# Fitting a helical minibinder to a CHRD domain

An exposed strand surface poses a chemical problem: a binder must cover its nonpolar side chains while accommodating the polar groups among them. On this CHRD domain-containing protein from a Deltaproteobacteria bacterium, the site mixed leucine, valine and histidine on strands with loops offering backbone groups, methionine and aspartates.

Target sequence: MARPWLGFLFALAACGDDAATATPDAAQPIPDAPAGLSTTCDGACKTTSITAAMAMTRTLDHGIYGVNRTPAGTLHIEVHKGGAAGCPTMTSPTPDYSLVLGAMPIPTSTAKSSSAGNLLDFKGDLLGGPLGKMATTVMLTPVAYKDGDFIALDIDLAFSPGTATGHIHAVHCASLDDP

Starting binder sequence: MSLEELEDVSDKSKEFLEEHGDDGLSLEELYDEFVKTLGEEFNNYDKYVVRLIFNRDYKIFKYER

Predicted starting complex, target first:
Amino acid sequence: MARPWLGFLFALAACGDDAATATPDAAQPIPDAPAGLSTTCDGACKTTSITAAMAMTRTLDHGIYGVNRTPAGTLHIEVHKGGAAGCPTMTSPTPDYSLVLGAMPIPTSTAKSSSAGNLLDFKGDLLGGPLGKMATTVMLTPVAYKDGDFIALDIDLAFSPGTATGHIHAVHCASLDDP
Amino acid sequence: MSLEELEDVSDKSKEFLEEHGDDGLSLEELYDEFVKTLGEEFNNYDKYVVRLIFNRDYKIFKYER
């Protein structure tokens, strides 16, 4: 054979280039994303307790959520005191107080998130007169999520002045889904 | 939603219900018609907050007037 390079070409180029073997796993998901979000929620995780510290201090204890289509990929979360024991219907009582978290991105990790936030005082004894207040900062920390079932998160909302803080376990209500 | 927006929505929902609340429509039908009266301003609101306010005012209209 006129090309004695065969051994030289074969042994060196192919074997030495492990860099090519390192690249096919670029299709492999990058495992450096934050730890995946739990799909289970037990014990204290299942208990909604939000302290609204405004002109008065009140506790909200009933969480529900729906899935938005506008904006797509977001959740609508409500926390109430009073009102329905489950998903509200046309005959359900009006809540005394409601915290509304609008357009939270569907979480995929425990990374901190945000949304719009409103606190509503239907009973008239929380805010000192106003029907509601808009949050000035909204910090949401996802704890667990299972589509069609629940979302659990910790919240820290600031108002000017006042706060709403604690843990939410929000069950899915189809009536809160965007059509 | 700002306080001014919340109060405006509540005032408008009460006015709507005084005019239309006895027209024989369901709550859902009344809400849909109310949203139309808000026009394009509705796109600037949190629709779930608007719904909560309207549902409260509807119950006052139906059960407390």
């Amino acid at each position: 054979m006129a090309r004695p390079w065969l051994g030289f070409l074969f042994a060196l180029a192919a074997c030495g280039d492990d860099a090519a073997t390192a690249t096919p796993d670029a299709a492999q998901p990058i495992p450096d994303a934050p730890a995946g979000l739990s799909t289970t929620c037990d014990g204290a995780c299942k208990t909604t307790s939000i302290t609204a510290a405004m002109a008065m201090t009140r506790t909200l204890d009933h969480g529900i959520y729906g899935v938005n289509r506008t904006p797509a990929g977001t959740l609508h979360i409500e926390v109430h005191k009073g009102g329905a024991a489950g998903c509200p219907t046309m005959t359900s009582p009006t809540p005394d107080y409601s915290l509304v978290l609008g357009a939270m991105p569907i979480p995929t990790s425990t990374a901190k998130s945000s949304s719009a936030g409103n606190l509503l005082d239907f009973k008239g004894d929380l805010l000192g007169g106003p029907l509601g207040k808009m949050a000035t900062t909204v910090m949401l920390t996802p704890v667990a999520y299972k589509d069609g079932d629940f979302i659990a998160l910790d919240i820290d909302l600031a108002f000017s002045p006042g706060t709403a803080t604690g843990h939410i376990h929000a069950v899915h209500c189809a009536s809160l889904d965007d059509p | 939603m700002s306080l001014e927006e919340l109060e405006d929505v509540s005032d408008k929902s009460k006015e709507f219900l005084e005019e239309h609340g006895d027209d024989g429509l369901s709550l859902e039908e009344l809400y849909d018609e109310f949203v139309k009266t808000l026009g394009e301003e509705f796109n600037n609101y949190d629709k779930y907050v608007v719904r909560l306010i309207f549902n409260r005012d509807y119950k006052i209209f139906k059960y407390e007037r």

Every structure and effect described here came from a computer model's assessment of the interface, not from experiment. Each design was built from and compared with the template, the best design up to that point. Residues named with numbers up to 65 belong to the binder, and all higher ones to the target.

Initially, the binder's helix 4 laid Tyr48, Val49, Leu52 and Ile53 across the site, flanked by Lys47 on one side and Arg56 and Lys59 on the other. Helix 1 contributed Leu3 and Leu6, and helix 2 contributed Leu27.

## The N-terminal region and helix 4

The first design combined S2H and Y48I, and it underperformed in silico. Tyr48 had packed against the target's His76 and Leu176 and hydrogen-bonded to the Leu176 backbone. Isoleucine, which cannot form that bond, lay against His76, Glu78 and Val100 instead. His2 lost serine's faint contact with Met134. Elsewhere, the Met1 bond to Asn118 disappeared, as did packing of Leu6 on Leu120 and Leu52 on Phe122. Either mutation could have been responsible.

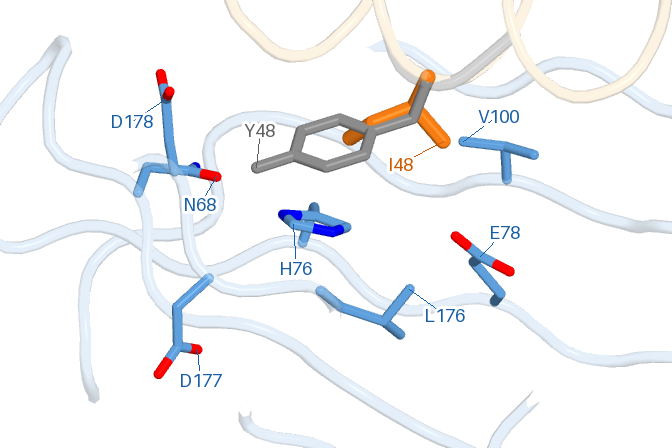
Y48I near His76, Glu78, Val100 and Leu176, with the old side chain gray, the new one orange and target residues blue. In every panel, a dashed line is a polar contact in that particular model; the text follows the consensus of the predictions, so the two can differ.

M1L was predicted to destabilize the complex severely. Met1 had hydrogen-bonded to the target's Asn118 through backbone, and the mutant could not be placed reliably on the target. Leucine has the same backbone, so the known contact did not explain the size of the effect.

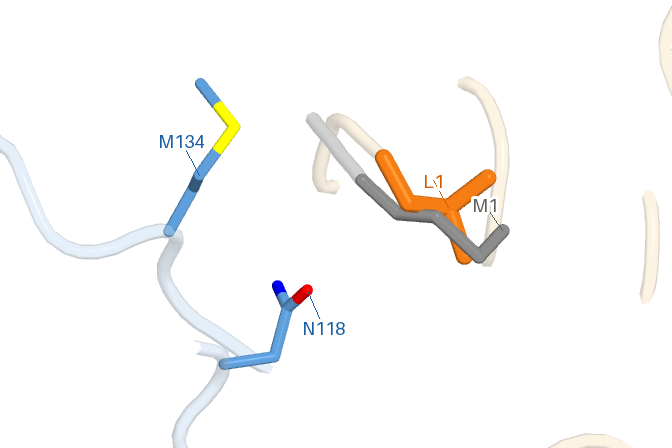
M1L overlaid on the template's pose, beside Asn118 and Met134.

Together, L6E and R56K underperformed by a wide margin in silico, leaving no trustworthy binding geometry. Leu6 had covered Leu120 and Gly132, where a carboxylate would probably be costly to bury. Lysine kept the charge of Arg56 but lacked the flat guanidinium that may have suited Thr94 and Phe122. The two effects could not be separated.

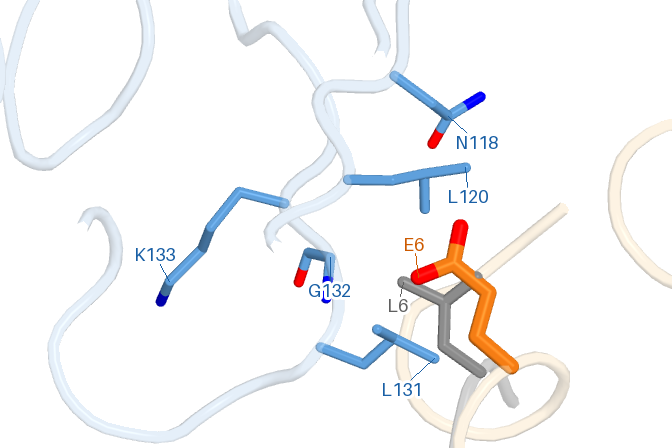
L6E among Asn118, Leu120, Leu131 and Gly132.

Pairing Y48F with R56H was predicted to destabilize the complex. Phe48 still packed on His76 and Leu176, but the hydrogen bond to the Leu176 backbone went with the hydroxyl. The shorter His56 kept Phe122 and lost Thr94. Both losses were plausible contributors.

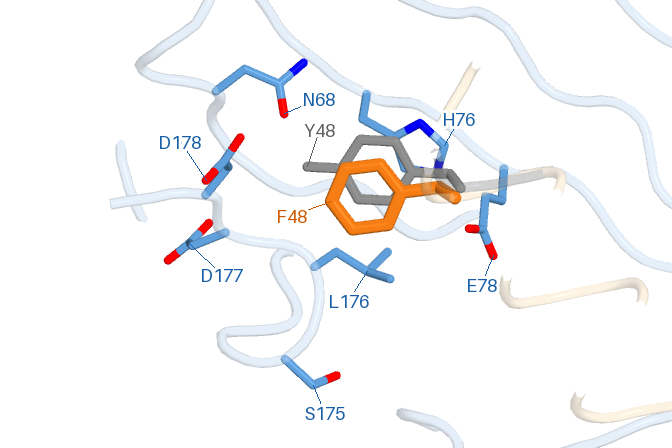
Y48F beside His76, Leu176 and Asp178.

A design carrying K47N and K59E greatly underperformed in silico, and its position on the target was uncertain. Lys47 had formed a salt bridge with Asp178, which neutral asparagine cannot reproduce. Lys59 had donated a hydrogen bond to the Ser92 backbone, whereas a glutamate side chain ordinarily only accepts them. Polar anchors at both ends of helix 4 were thus removed at once.

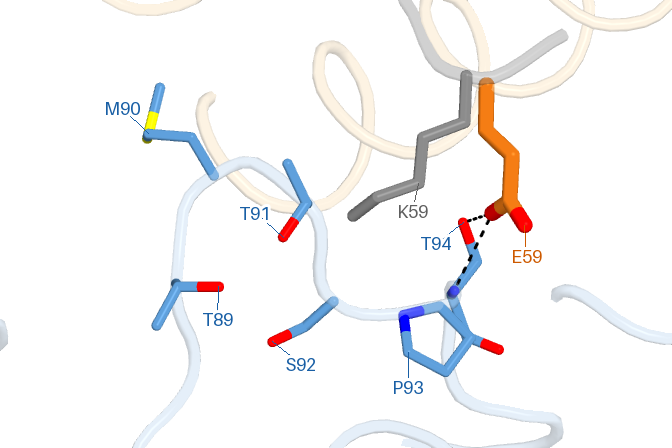
K59E beside the target loop from Thr89 to Thr94.

For D46N, the prediction was a strong destabilization, with no dependable pose. Asp46 had only grazed Val100 and Gly102, too little to account for this. Aspartate just before a helix often caps it and complements its dipole, so the charge may have supported the binder's own structure. The starting design remained the template.

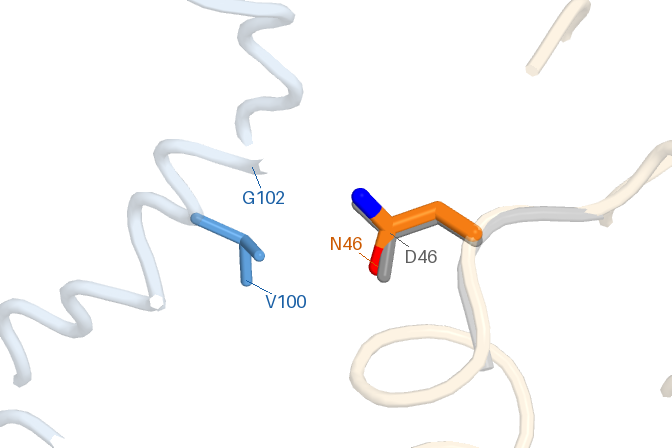
D46N superimposed on the template's pose, near Val100 and Gly102.

## Helices 1 and 2 and the adjoining face of helix 4

The design with L6M and L27I outperformed the template in silico. Flexible, unbranched Met6 kept Gly132 and exchanged Leu120 for Asn118, while Ile27 packed on the target's Met90 as leucine had. Tyr31 and Arg51 now also packed on Met90, and Asn55 hydrogen-bonded to its backbone, although Leu52 lost Leu120. Fuller enclosure of Met90 may have explained the gain, but neither mutation could be credited alone. Both entered the template.

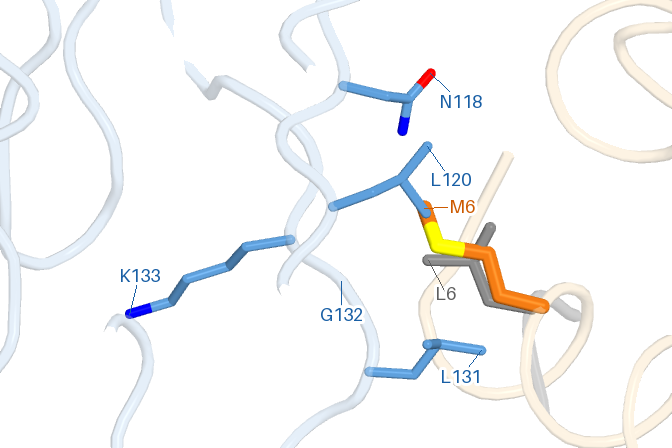
L6M near Asn118, Leu120 and Gly132.

L3I with S10M was predicted to destabilize the complex. Leu3 had rested on Pro130, whereas isoleucine only brushed Pro130 and Gly132. Met10 packed on Leu131, which serine had scarcely reached, yet this added nonpolar contact did not make the pair favorable. Extra bulk or β-branching may have hindered the seating of helix 1.

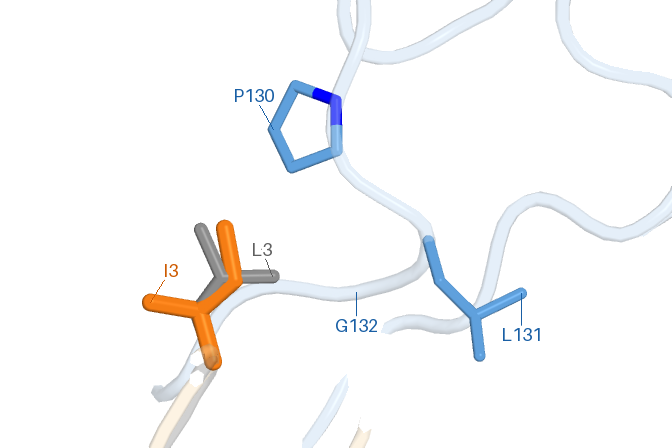
L3I beside Pro130, Leu131 and Gly132.

Combining V49A and K59E gave a design that underperformed drastically in silico and had no credible docked arrangement. Val49 had packed on Val100 and Leu120, where alanine would probably leave a gap. In this template, Lys59 had bonded to the backbones of Met90 and Ser92 and leaned on Thr91. K59E had now accompanied two large declines, making it suspect, though it was never tested alone.

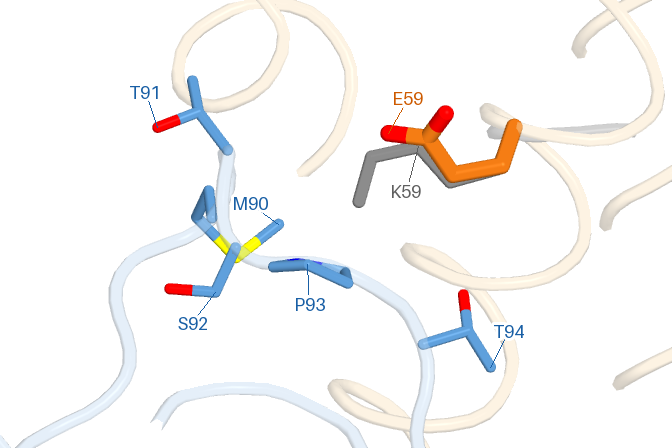
K59E laid onto the template's pose, next to Met90, Thr91 and Ser92.

L3A was predicted to stabilize the complex. Alanine gave up leucine's packing on Pro130 and only skimmed Gly132 and Lys133, while the binder's Met6 gained packing on Lys133. A small, helix-favoring residue may have let helix 1 settle better against the target. The Pro130 contact was evidently dispensable, and L3A joined the template.

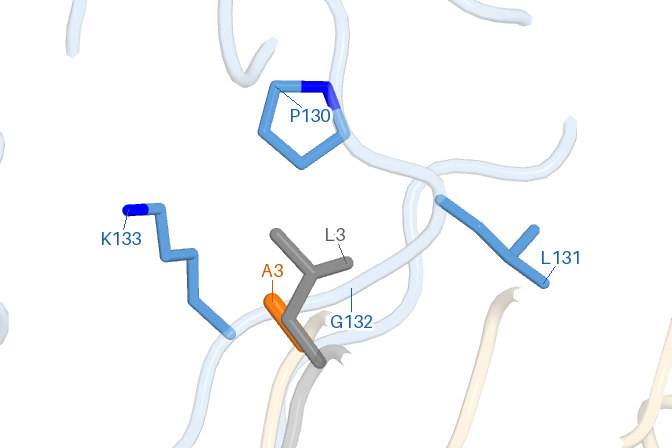
L3A beside Pro130, Gly132 and Lys133.

## Helix 4 between the strands and the Met90 loop

With R51K and R56F, the design performed on a par with the template in silico. Lys51 preserved the packing on Met90, and Phe56 kept Thr94 and Phe122 while adding Leu131. Tyr48 gained a hydrogen bond to Asp178, and Asn55 lost its bond to the Met90 backbone. These changes may have balanced, and neither mutation was kept.

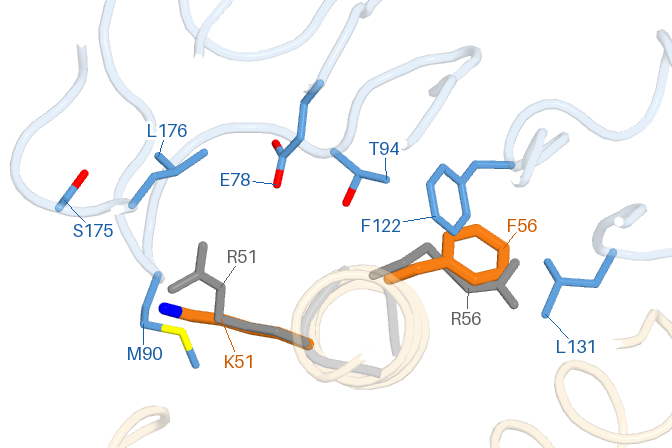
R51K and R56F with Met90, Thr94, Phe122 and Leu131.

R56L was predicted to destabilize the complex markedly. Leucine still packed on Thr94 and Phe122, and Tyr48 bonded to Asp178, but Met6 lost Asn118 and Lys59 lost its bond to Met90. These modest shifts did not readily explain so large a decline. Position 56 may need a large, flat group against Phe122, which arginine and phenylalanine both supply.

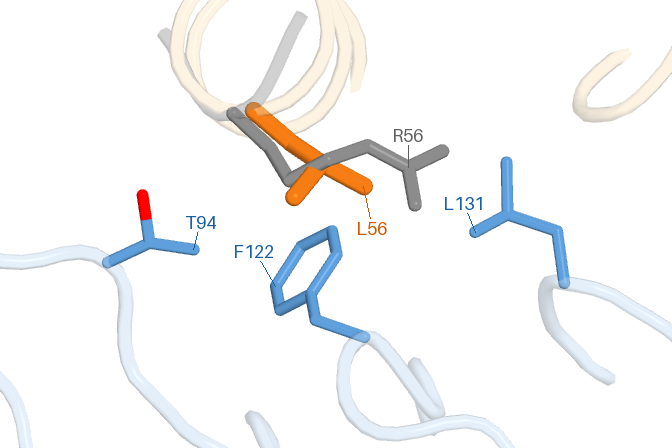
R56L against Thr94, Phe122 and Leu131.

N55K left the predicted stability essentially unchanged. Asn55 had bonded to the Met90 backbone. The longer lysine reached the backbones of Thr89, Ser92 and Pro93, bonded to the Ser92 side chain, and packed on Met90 and Ser92. Tyr48 again bonded to Asp178, while Lys59 lost its bond to Met90. Desolvating and ordering a lysine may have offset the new interactions, and Asn55 stayed.

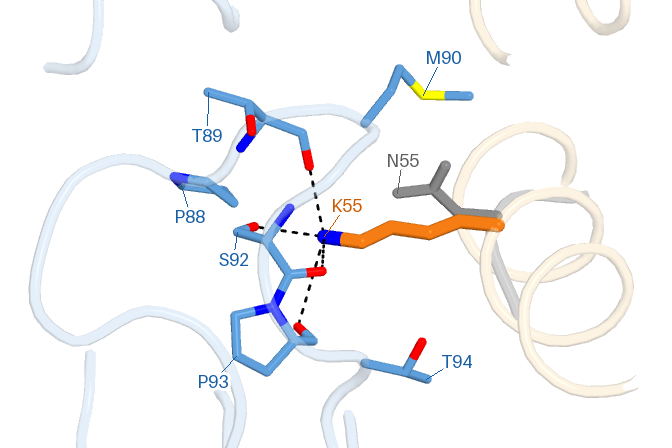
N55K along the loop containing Thr89, Met90, Ser92 and Pro93.

V49I neither outperformed nor underperformed in silico. Isoleucine packed on Val100, Asn118 and Leu120 just as valine had, while Met6 lost Asn118. The patch apparently had room for an extra carbon without rewarding it, so the template retained valine.

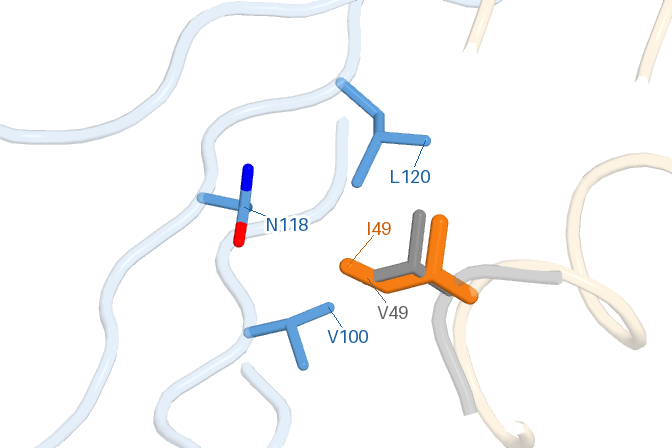
V49I against Val100, Asn118 and Leu120.

Joining V49I with N55K was also neutral in silico. Ile49 kept valine's partners, and Met6 again lost Asn118. Lys55 hydrogen-bonded to Thr89 and Ser92 and packed on Met90, Ser92 and Thr94, but Lys59 lost its backbone bonds to Met90 and Ser92. One lysine seemed to take over the loop from the other, and the template stood.

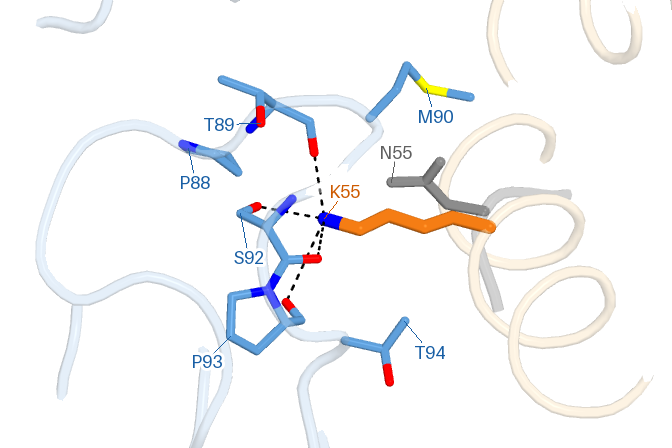
N55K in the double mutant, near Thr89, Met90, Ser92 and Thr94.

## The rim of the interface

S2T had no appreciable effect on predicted stability and was not adopted. Threonine, like serine, made only glancing contact with the target's Met134, so its added methyl group probably had little to cover.

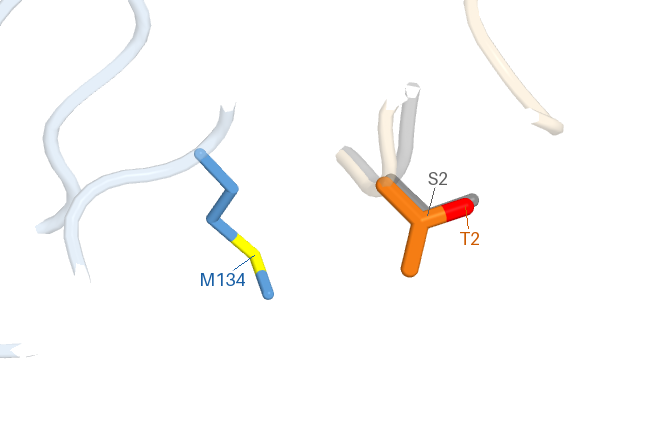
S2T near Met134.

On its own, R56F matched the template in silico and did not replace it. The ring packed on Thr94, Phe122 and Leu131, showing that the prediction did not require a positive charge here. Met6 lost Asn118 and Lys59 lost its Met90 bond, just as with R56L, so those losses were unlikely to explain leucine's result.

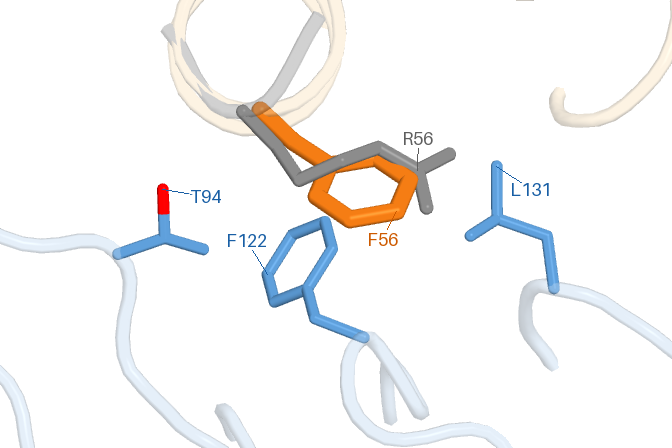
R56F against Thr94, Phe122 and Leu131.

E7N was predicted neither to stabilize nor to destabilize the complex. Glu7 had hydrogen-bonded to the Leu131 backbone, which the shorter asparagine hardly reached. An exposed bond competes with water and may have contributed little. Glu7 was retained.

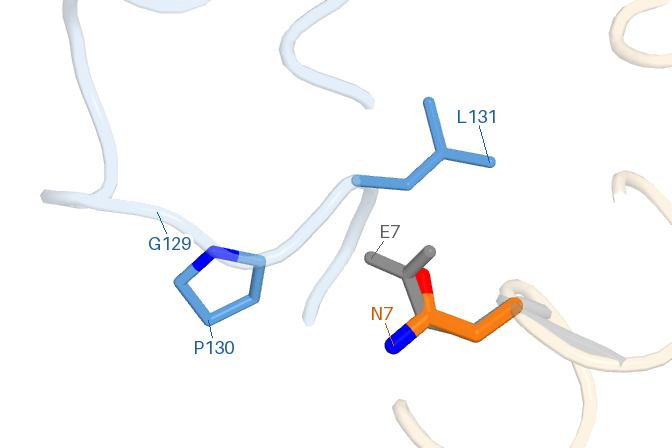
E7N beside Gly129, Pro130 and Leu131.

## The interface as a whole

The best design carried L3A, L6M and L27I. It outperformed the starting design in silico, and its interface was predicted with confidence.

Final binder sequence: MSAEEMEDVSDKSKEFLEEHGDDGLSIEELYDEFVKTLGEEFNNYDKYVVRLIFNRDYKIFKYER

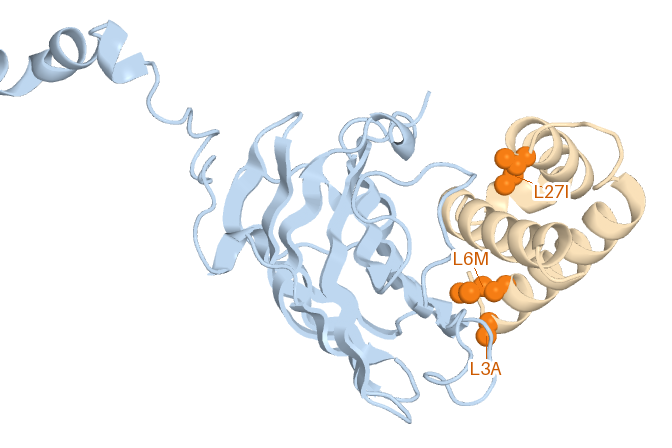
The final complex, with the target pale blue, the binder pale orange and side chains differing from the start as orange spheres.

The predictions favored a nonpolar center on helix 4: valine or isoleucine at position 49 over the target's Val100 and Leu120, with the unvaried Leu52 and Ile53 covering His80, Leu120, Phe122 and Leu131. Against Thr94 and Phe122, position 56 did best with arginine or phenylalanine. On helix 1, they favored a small alanine at position 3, with methionine at 6 beside Asn118 and Gly132. That methionine arrived together with Ile27, which joined Glu28, Tyr31 and Arg51 around the target's Met90.

At the edges, the modelled complex favored Lys47 opposite Asp178, Tyr48 bonding to the Leu176 backbone, and hydrogen-bond donors at 55 and 59 facing the Met90 loop, though the case for Lys47, Tyr48 and Lys59 rested on paired mutations. Met1 and Asp46 were worth keeping despite their sparse contacts.

The clearest mutations to avoid were M1L, D46N and R56L, each strongly unfavorable alone in silico. Glutamate at 6 or 59 and alanine at 49 were suspect on weaker evidence. Extra contacts at positions 10, 55 and 56 brought no predicted gain in the designs that made them.